Swapping side chains on a nanobody against a ProQ/FINO family protein

The surface this nanobody covered belongs to a ProQ/FINO family protein from Enterobacteriaceae. It is largely helical, with a cluster of arginines beside a nonpolar stretch of isoleucine, leucine and alanine. Nothing here comes from a binding experiment: every structure and every effect is a prediction.

Target: MKKYSLPGVSAPQHTEAPTQDSSPTAARKPLSKRQRKNRKYHRNWLARLAKMWPQAFDLQNPRPLAVGIMDAIAAELNAMGIGGLGTSRIAVHHHTTRINYLRALAAGGPRYNLHGEPEGEVTAEQQQRAAETLKAIAEKIGMSVNEGEP

Starting nanobody: QVQLVESGGGSVQAGGSLRLSCAASGYTSSTPYLGWFRQAPGKEREGVAALIRGVPVTYYADSVKGRFTVSLDNAKNTVYLQMNSLKPEDTALYYCAAADIDLYLGILIIEYSYWGQGTQVTVSA

Computed backbone of the complex, before any changes:
């Protein structure tokens, strides 16, 4: 968000805003106008990926992606004569850092390729790392709640 | 379409208890952060308590720790706030909210997609 942009979430109560993360306090400066625009651009790009490969990218209920997912995206974009691999890499990175994706990793189980077929598994080590990351994020969010950031 | 509806507010004397409920209608799996907020007259809105669906950690503002408990009933899709040992300072309009969270450029982004209309809690001395 936001500061500025998606329908229904533009600036609740002011907010060019909203939140921070190497230091999750309200004292941190929110995203700049350019950073919010770029975030919106990459989230829109991720929505395009989800339209192209709906079996891999369920943005509401994500499943662990196959390790080689970016190679598969590169191969299919190349076959279609379409650019945007660099933007796609950034968009997928943001998908995989969302809480819902981390929750899917922490649950473990199969990974899924670009066409929704099982390909590989979440290792026990990856599962544990995701759970630790979730715990660390949850602790930072508690600080944000105390700082009153919406 | 998701709606959040709070209930359980009311008037109580200091030292009393109330239990707030936030029932979600519709689909909420995309917003795993669930929180309670409050706004007292003349003050800024503040976070009270929160949890992340499926994560066994809860968060509380310092002013309510030990007195309030947040919990989630997944089957009923309902978040609760149990408020014990209430003080006049707890008087406020209480809201629930649901959000998604991600990291962008190392910055934790909380996007509150849904808010309830609020339920009033009044604690008299």
């Amino acid at each position: 968000m936001k500061k500025y942009s998606l329908p229904g979430v533009s600036a609740p109560q002011h907010t060019e805003a909203p939140t921070q993360d190497s230091s999750p306090t309200a004292a941190r400066k929110p995203l700049s106008k350019r950073q919010r625009k770029n975030r919106k651009y990459h989230r829109n790009w991720l929505a395009r990926l989800a339209k192209m490969w709906p079996q891999a990218f369920d943005l509401q209920n994500p499943r662990p992606l196959a390790v080689g997912i970016m190679d598969a995206i590169a191969a299919e974009l190349n076959a279609m004569g379409i650019g945007g691999l660099g933007t796609s890499r950034i968009a997928v990175h943001h998908h995989t850092t969302r809480i819902n994706y981390l929750r899917a990793l922490a649950a473990g189980g199969p990974r899924y390729n670009l066409h929704g077929e099982p390909e590989g598994e979440v290792t026990a080590e990856q599962q544990q790392r995701a759970a630790e990351t979730l715990k660390a994020i949850a602790e930072k969010i508690g600080m944000s709640v105390n700082e009153g950031e919406p | 379409q998701v709606q959040l509806v709070e209930s359980g507010g009311g008037s109580v004397q200091a030292g009393g208890s109330l239990r707030l409920s936030c029932a979600a209608s519709g689909y909420t799996s995309s917003t795993p952060y669930l929180g309670w907020f409050r706004q007292a007259p003349g003050k800024e809105r503040e976070g009270v308590a929160a949890l992340i669906r499926g994560v066994p950690v809860t968060y509380y503002a310092d002013s309510v720790k030990g007195r309030f408990t947040v919990s989630l009933d997944n089957a009923k899709n309902t978040v609760y706030l149990q408020m014990n040992s209430l003080k006049p300072e707890d008087t406020a309009l209480y809201y629930c909210a649901a959000a998604d969270i991600d990291l962008y450029l190392g910055i934790l982004i909380i996007e509150y997609s849904y808010w309830g209309q609020g339920t009033q809690v009044t604690v008299s001395a």

Residues are numbered sequentially along each chain, without an antibody numbering scheme. At the start, the nanobody's CDR3 loop reached from the target's L31 and R39 across to I99 and I141, with CDR1 near target Q60 and N100 and CDR2 near L134 and A138. Each candidate was built on the running best and compared with it, and every swap was in the nanobody.

The first candidate combined I107L, I109E and I110Y in CDR3 and was a far poorer predicted binder. I107 had rested against target L31, I109 against L31 and R39, and I110 had only grazed S144. The model could not place the variant reliably. A charge beside nonpolar L31 may have been costly, but the swaps cannot be judged separately.

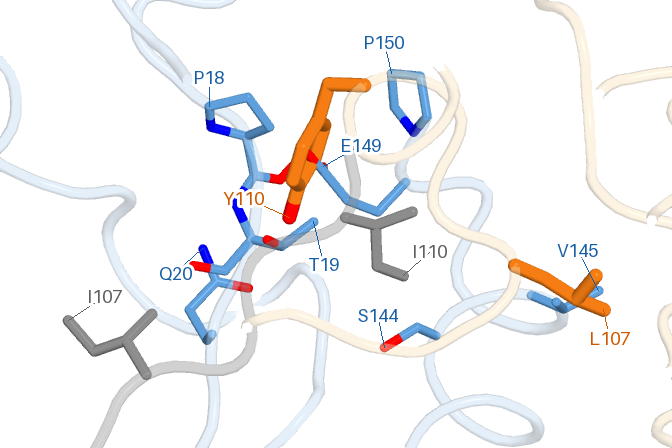
I110Y and I107L laid onto the earlier pose near target Q20, S144 and V145, with old side chains gray, new ones orange and target residues blue. In every panel, a dashed line is a polar contact in that particular model; the text counts only contacts that most of the models share.

E111Q, also in CDR3, left predicted binding about the same. The glutamate had formed salt bridges with target R39 and R43, and glutamine hydrogen-bonded to both in a somewhat altered pose. The negative charge seemed dispensable here, though the starting design remained the running best.

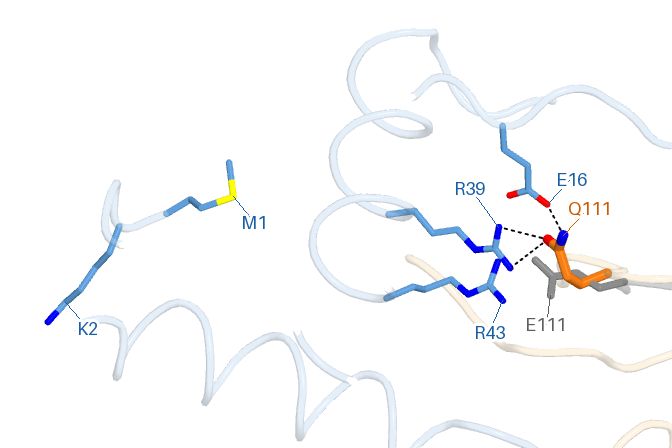
E111Q with target R39 and R43.

With D100T, the nanobody was less likely to bind, by the model. This CDR3 aspartate had paired with target R98, and the variant had no dependable pose. Threonine cannot form a salt bridge, which may explain the decline.

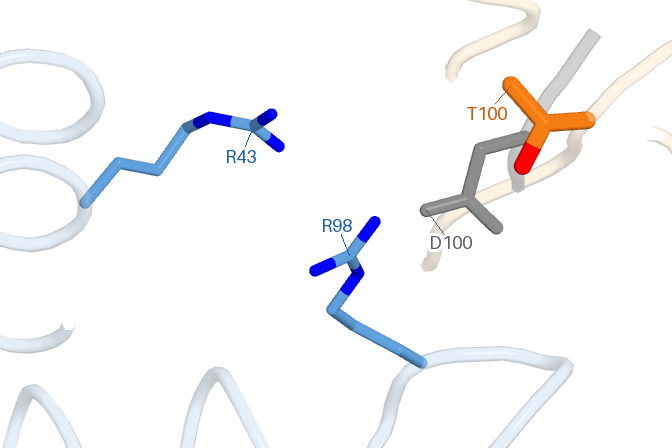
D100T with target R43 and R98.

Y104S gave a poorer predicted binder. The CDR3 tyrosine had nestled among target L31, Q35, R39 and H94 and hydrogen-bonded to the backbone of R39. With serine, the placement became uncertain. Its hydroxyl sits on a side chain probably too short to fill that space.

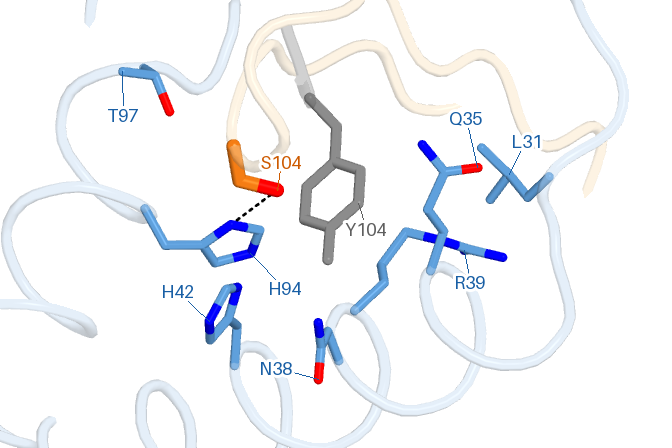
Y104S amid target L31, Q35, R39 and H94.

Y104V, at the same position, made binding less likely by the model, again without a trustworthy pose. Valine is nonpolar but has neither the ring nor the hydroxyl. Taken with serine, this suggested that the site needed tyrosine's reach and broad surface.

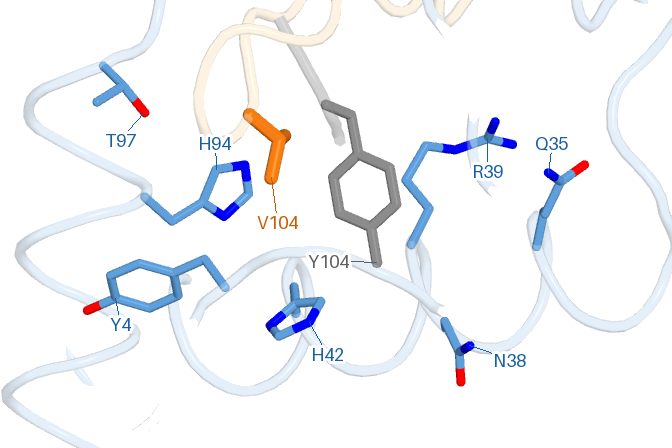
Y104V amid target Q35, R39, H42 and H94.

The candidate carrying L108G in CDR3 was a poorer predicted binder. Leucine had leaned on target I141, and the glycine version could not be positioned with confidence. Removing the side chain presumably gave up nonpolar contact and may have loosened the loop.

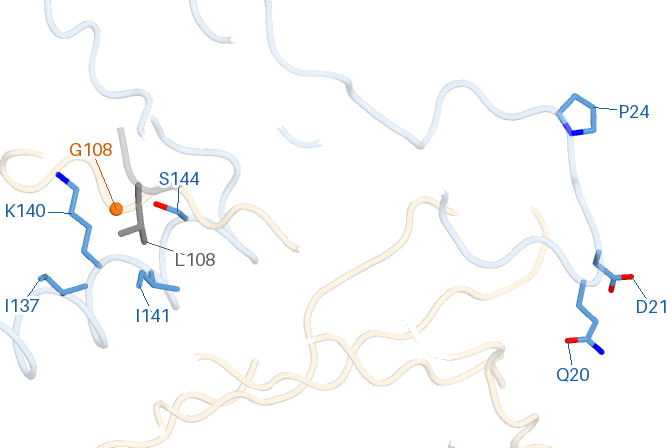
L108G near target I137, K140 and I141.

Next came S30Y in CDR1, I52V in CDR2 and G106N in CDR3, which together were much less likely to bind, by the model. S30 had touched target Q60 and I52 had touched A138, while G106 had no consistent partner. No reliable complex emerged, and the loss could not be assigned to any one swap.

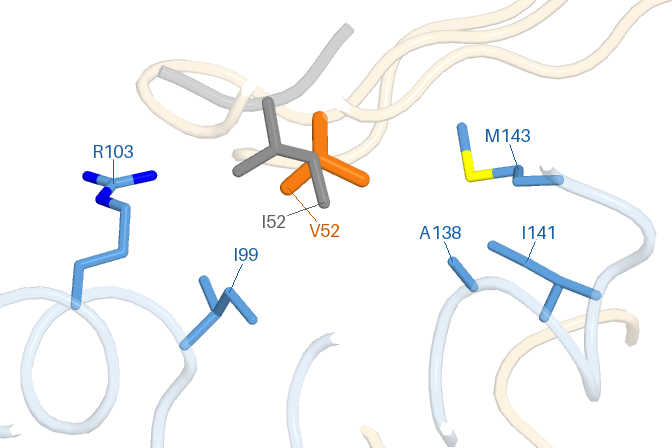
I52V near target I99, R103, A138 and I141.

V55T in CDR2 produced a better predicted binder. Valine had sat against target L134, whereas threonine, similar in shape but polar, lay against R103. As the nanobody repositioned, its I52 moved from target A138 to L134, and its V57 reached A131. In CDR1, the S29 backbone hydrogen bond switched from target N100 to R103, and Y27 lost its bond to N61. The gain may have come from this wider rearrangement. This became the running best.

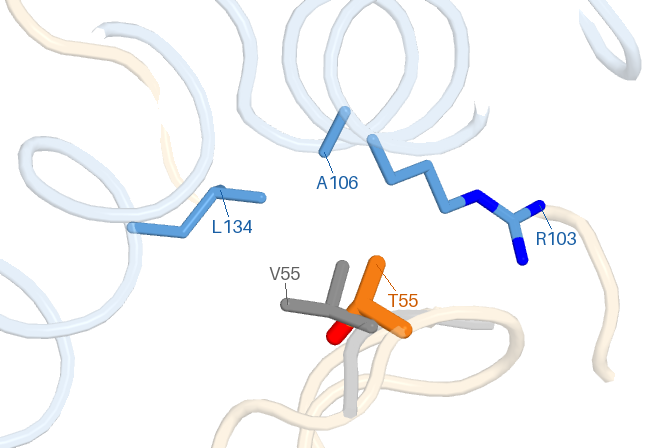
V55T near target R103, A106 and L134, with the old binder laid onto the new pose.

D102E in CDR3 made the nanobody more likely to bind, by the model. Aspartate had formed a salt bridge with target R39, hydrogen-bonded to T97 and touched R98. Glutamate kept these and added a hydrogen bond to H94, plausibly through its extra carbon of reach. The pose adjusted, costing the nanobody backbone bonds from R53 and L103, while its D100 gained a bond to the target's N100 backbone. The swap was carried forward.

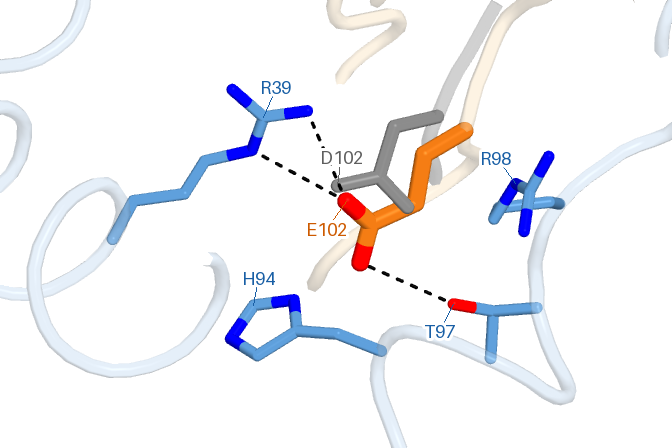
D102E with target R39, H94, T97 and R98.

L105G in CDR3 yielded a much poorer predicted binder. In the running best this leucine had no persistent target contact, and glycine made none either, although the pose moved. The contacts do not explain the drop.

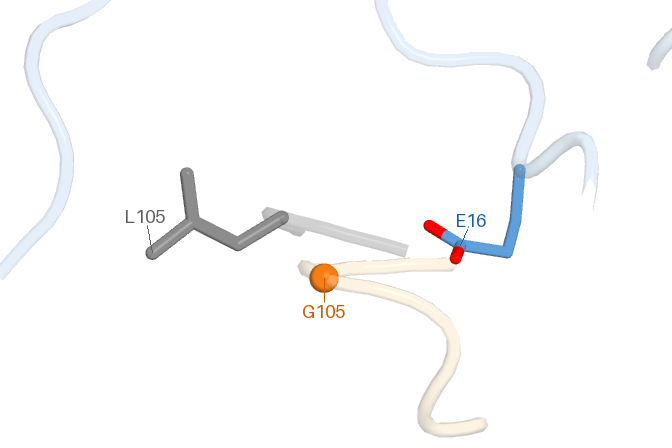
L105G near target E16.

After I101P, also in CDR3, binding was far less likely by the model. Isoleucine had pressed against target I141 and shared a backbone hydrogen bond with I99. Proline kept a backbone bond and touched I99, but left I141. New polar contacts in the altered pose, including a salt bridge from nanobody R45 to target E149, did not compensate. Lost nonpolar contact or proline's rigidity could be responsible.

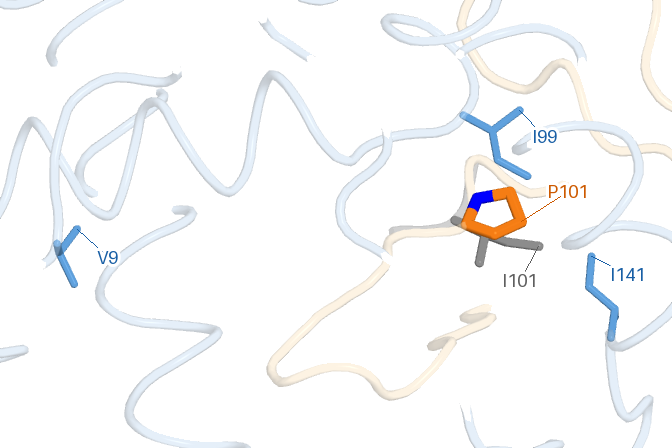
I101P with target I99 and I141.

E102N was a far poorer predicted binder. Asparagine hydrogen-bonded to target T97 and the H94 backbone, but the glutamate's salt bridge to R39 was gone and the nanobody bound in a different pose. Since aspartate and glutamate had both made that bridge, the charge probably mattered here.

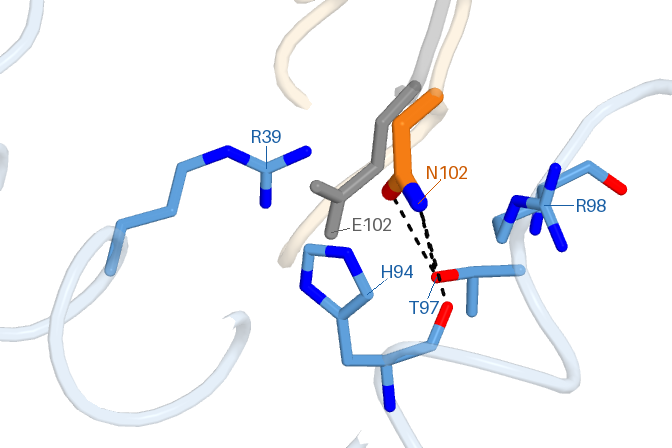
E102N with target R39, H94, T97 and R98.

I110N in CDR3 left the nanobody much less likely to bind, by the model. In the running best, isoleucine lay against target S10 and A11, and the asparagine variant had no credible placement. A nonpolar side chain may have supported either the interface or the loop itself.

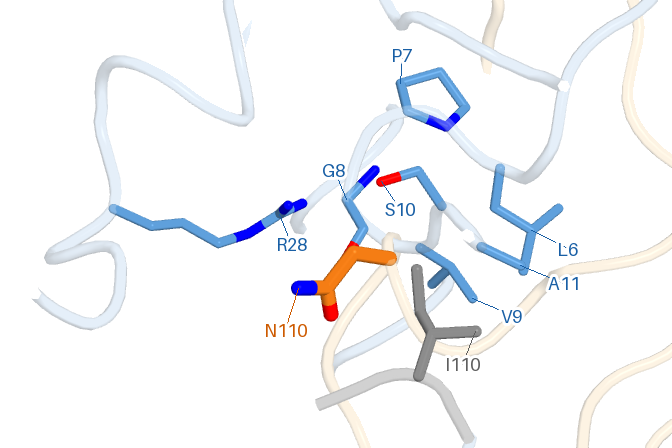
I110N laid onto the earlier pose near target V9, S10 and A11.

The CDR3 combination of L105G, L108V and Y112K was a better predicted binder. Position 105 still had no lasting partner. V108 kept the leucine's contacts with target I137 and I141 but not K140, and K112 lost the tyrosine's faint touch on Q13 and R43. The nanobody resettled: its framework F37 met target G142, T55 met A106 and R53 regained its backbone bond to R103, while S30 and P32 lost contacts. No single swap can take the credit, and L105G had done badly alone, so its effect seemed to depend on context. All three entered the running best.

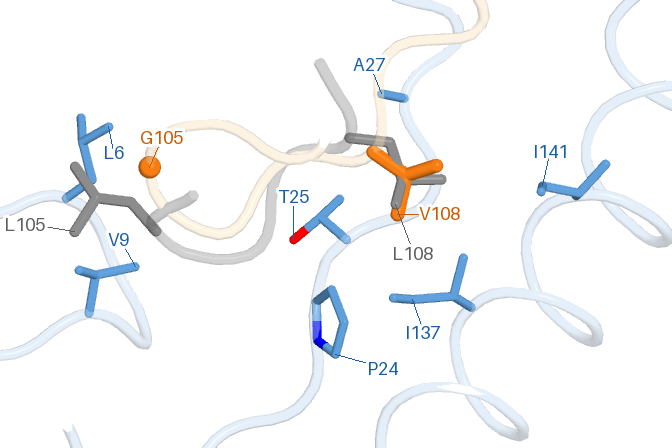
L108V and L105G with target P24, I137 and I141.

With E111W, the nanobody was more likely to bind, by the model. Tryptophan gave up the salt bridges to target R39 and R43 and settled against P24, while nanobody E102 gained close contact with R39. Aromatic rings often sit well on proline, and glutamine had already suggested that this charge was expendable. The swap was kept.

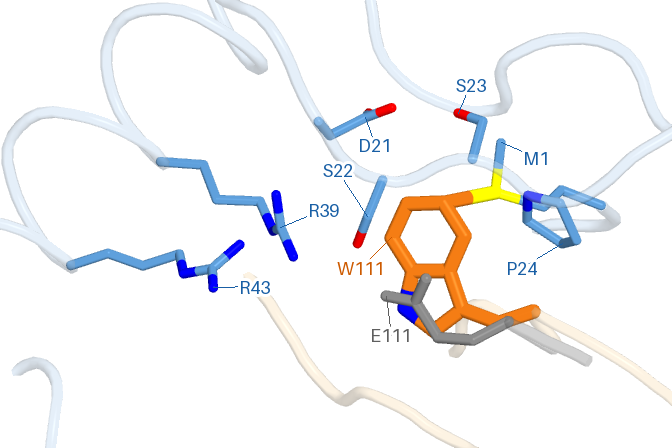
E111W with target P24, R39 and R43.

L103F in CDR3 was neither a better nor a poorer predicted binder. Leucine touched target I99 and I137, and phenylalanine extended to L102 and T133 as well. The site apparently had room for a ring without rewarding it, so leucine stayed.

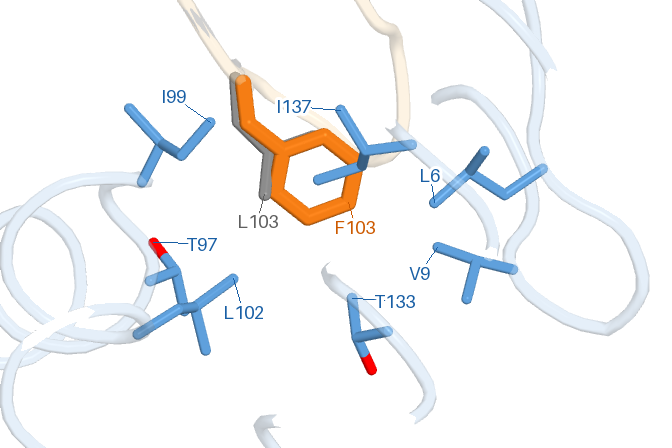
L103F amid target I99, L102, T133 and I137.

G54S in CDR2 resulted in a poorer predicted binder. Both residues only brushed target R103 and A107. Nanobody W111 gained contact with target R39, but its S29 lost contact with Q60 and its backbone bonds to N100 and R103. Glycine may have allowed a loop shape that helped seat neighbouring CDR1.

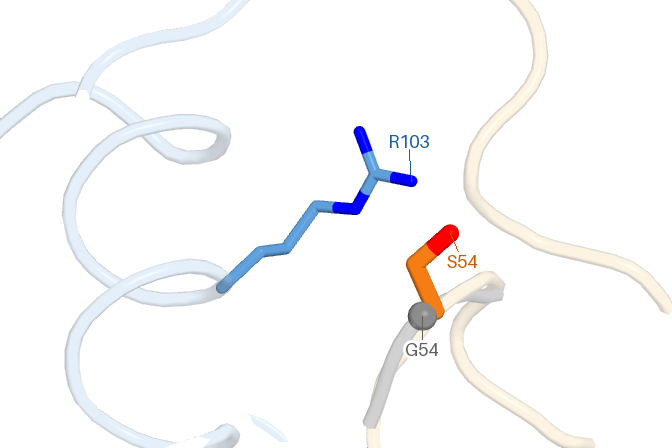
G54S beside target R103.

The best design overall carried V55T, D102E, L105G, L108V, E111W and Y112K. It was a far better predicted binder than the start, with a confidently modelled interface.

Final nanobody: QVQLVESGGGSVQAGGSLRLSCAASGYTSSTPYLGWFRQAPGKEREGVAALIRGTPVTYYADSVKGRFTVSLDNAKNTVYLQMNSLKPEDTALYYCAAADIELYGGIVIIWKSYWGQGTQVTVSA

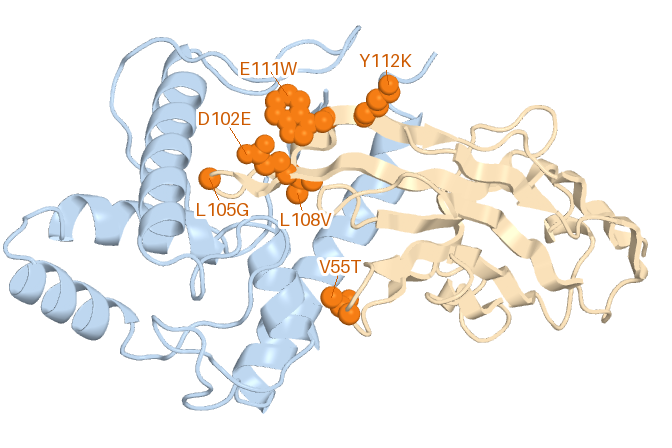
The final complex, with the target pale blue, the nanobody pale orange and side chains that differ from the start as orange spheres.

For this target, the predictions favor an interface led by CDR3. They favor an acid at nanobody position 102, preferably glutamate, to pair with target R39, and tyrosine at 104 among target L31, R39, H42 and H94. Nonpolar side chains at nanobody positions 101, 103, 108 and 110 cover the target's I99, I137 and I141, and tryptophan at 111 suits its P24. Around target R103, the model prefers the nanobody's threonine at 55 and glycine at 54, with backbone bonds from S29 and R53. Aspartate at 100 is worth keeping, though it was tested only in the starting design.

The predictions argue against a small residue at nanobody position 104, asparagine at 102 or 110, proline at 101 and glycine at 108. Glycine at 105 was favored only alongside V108 and K112.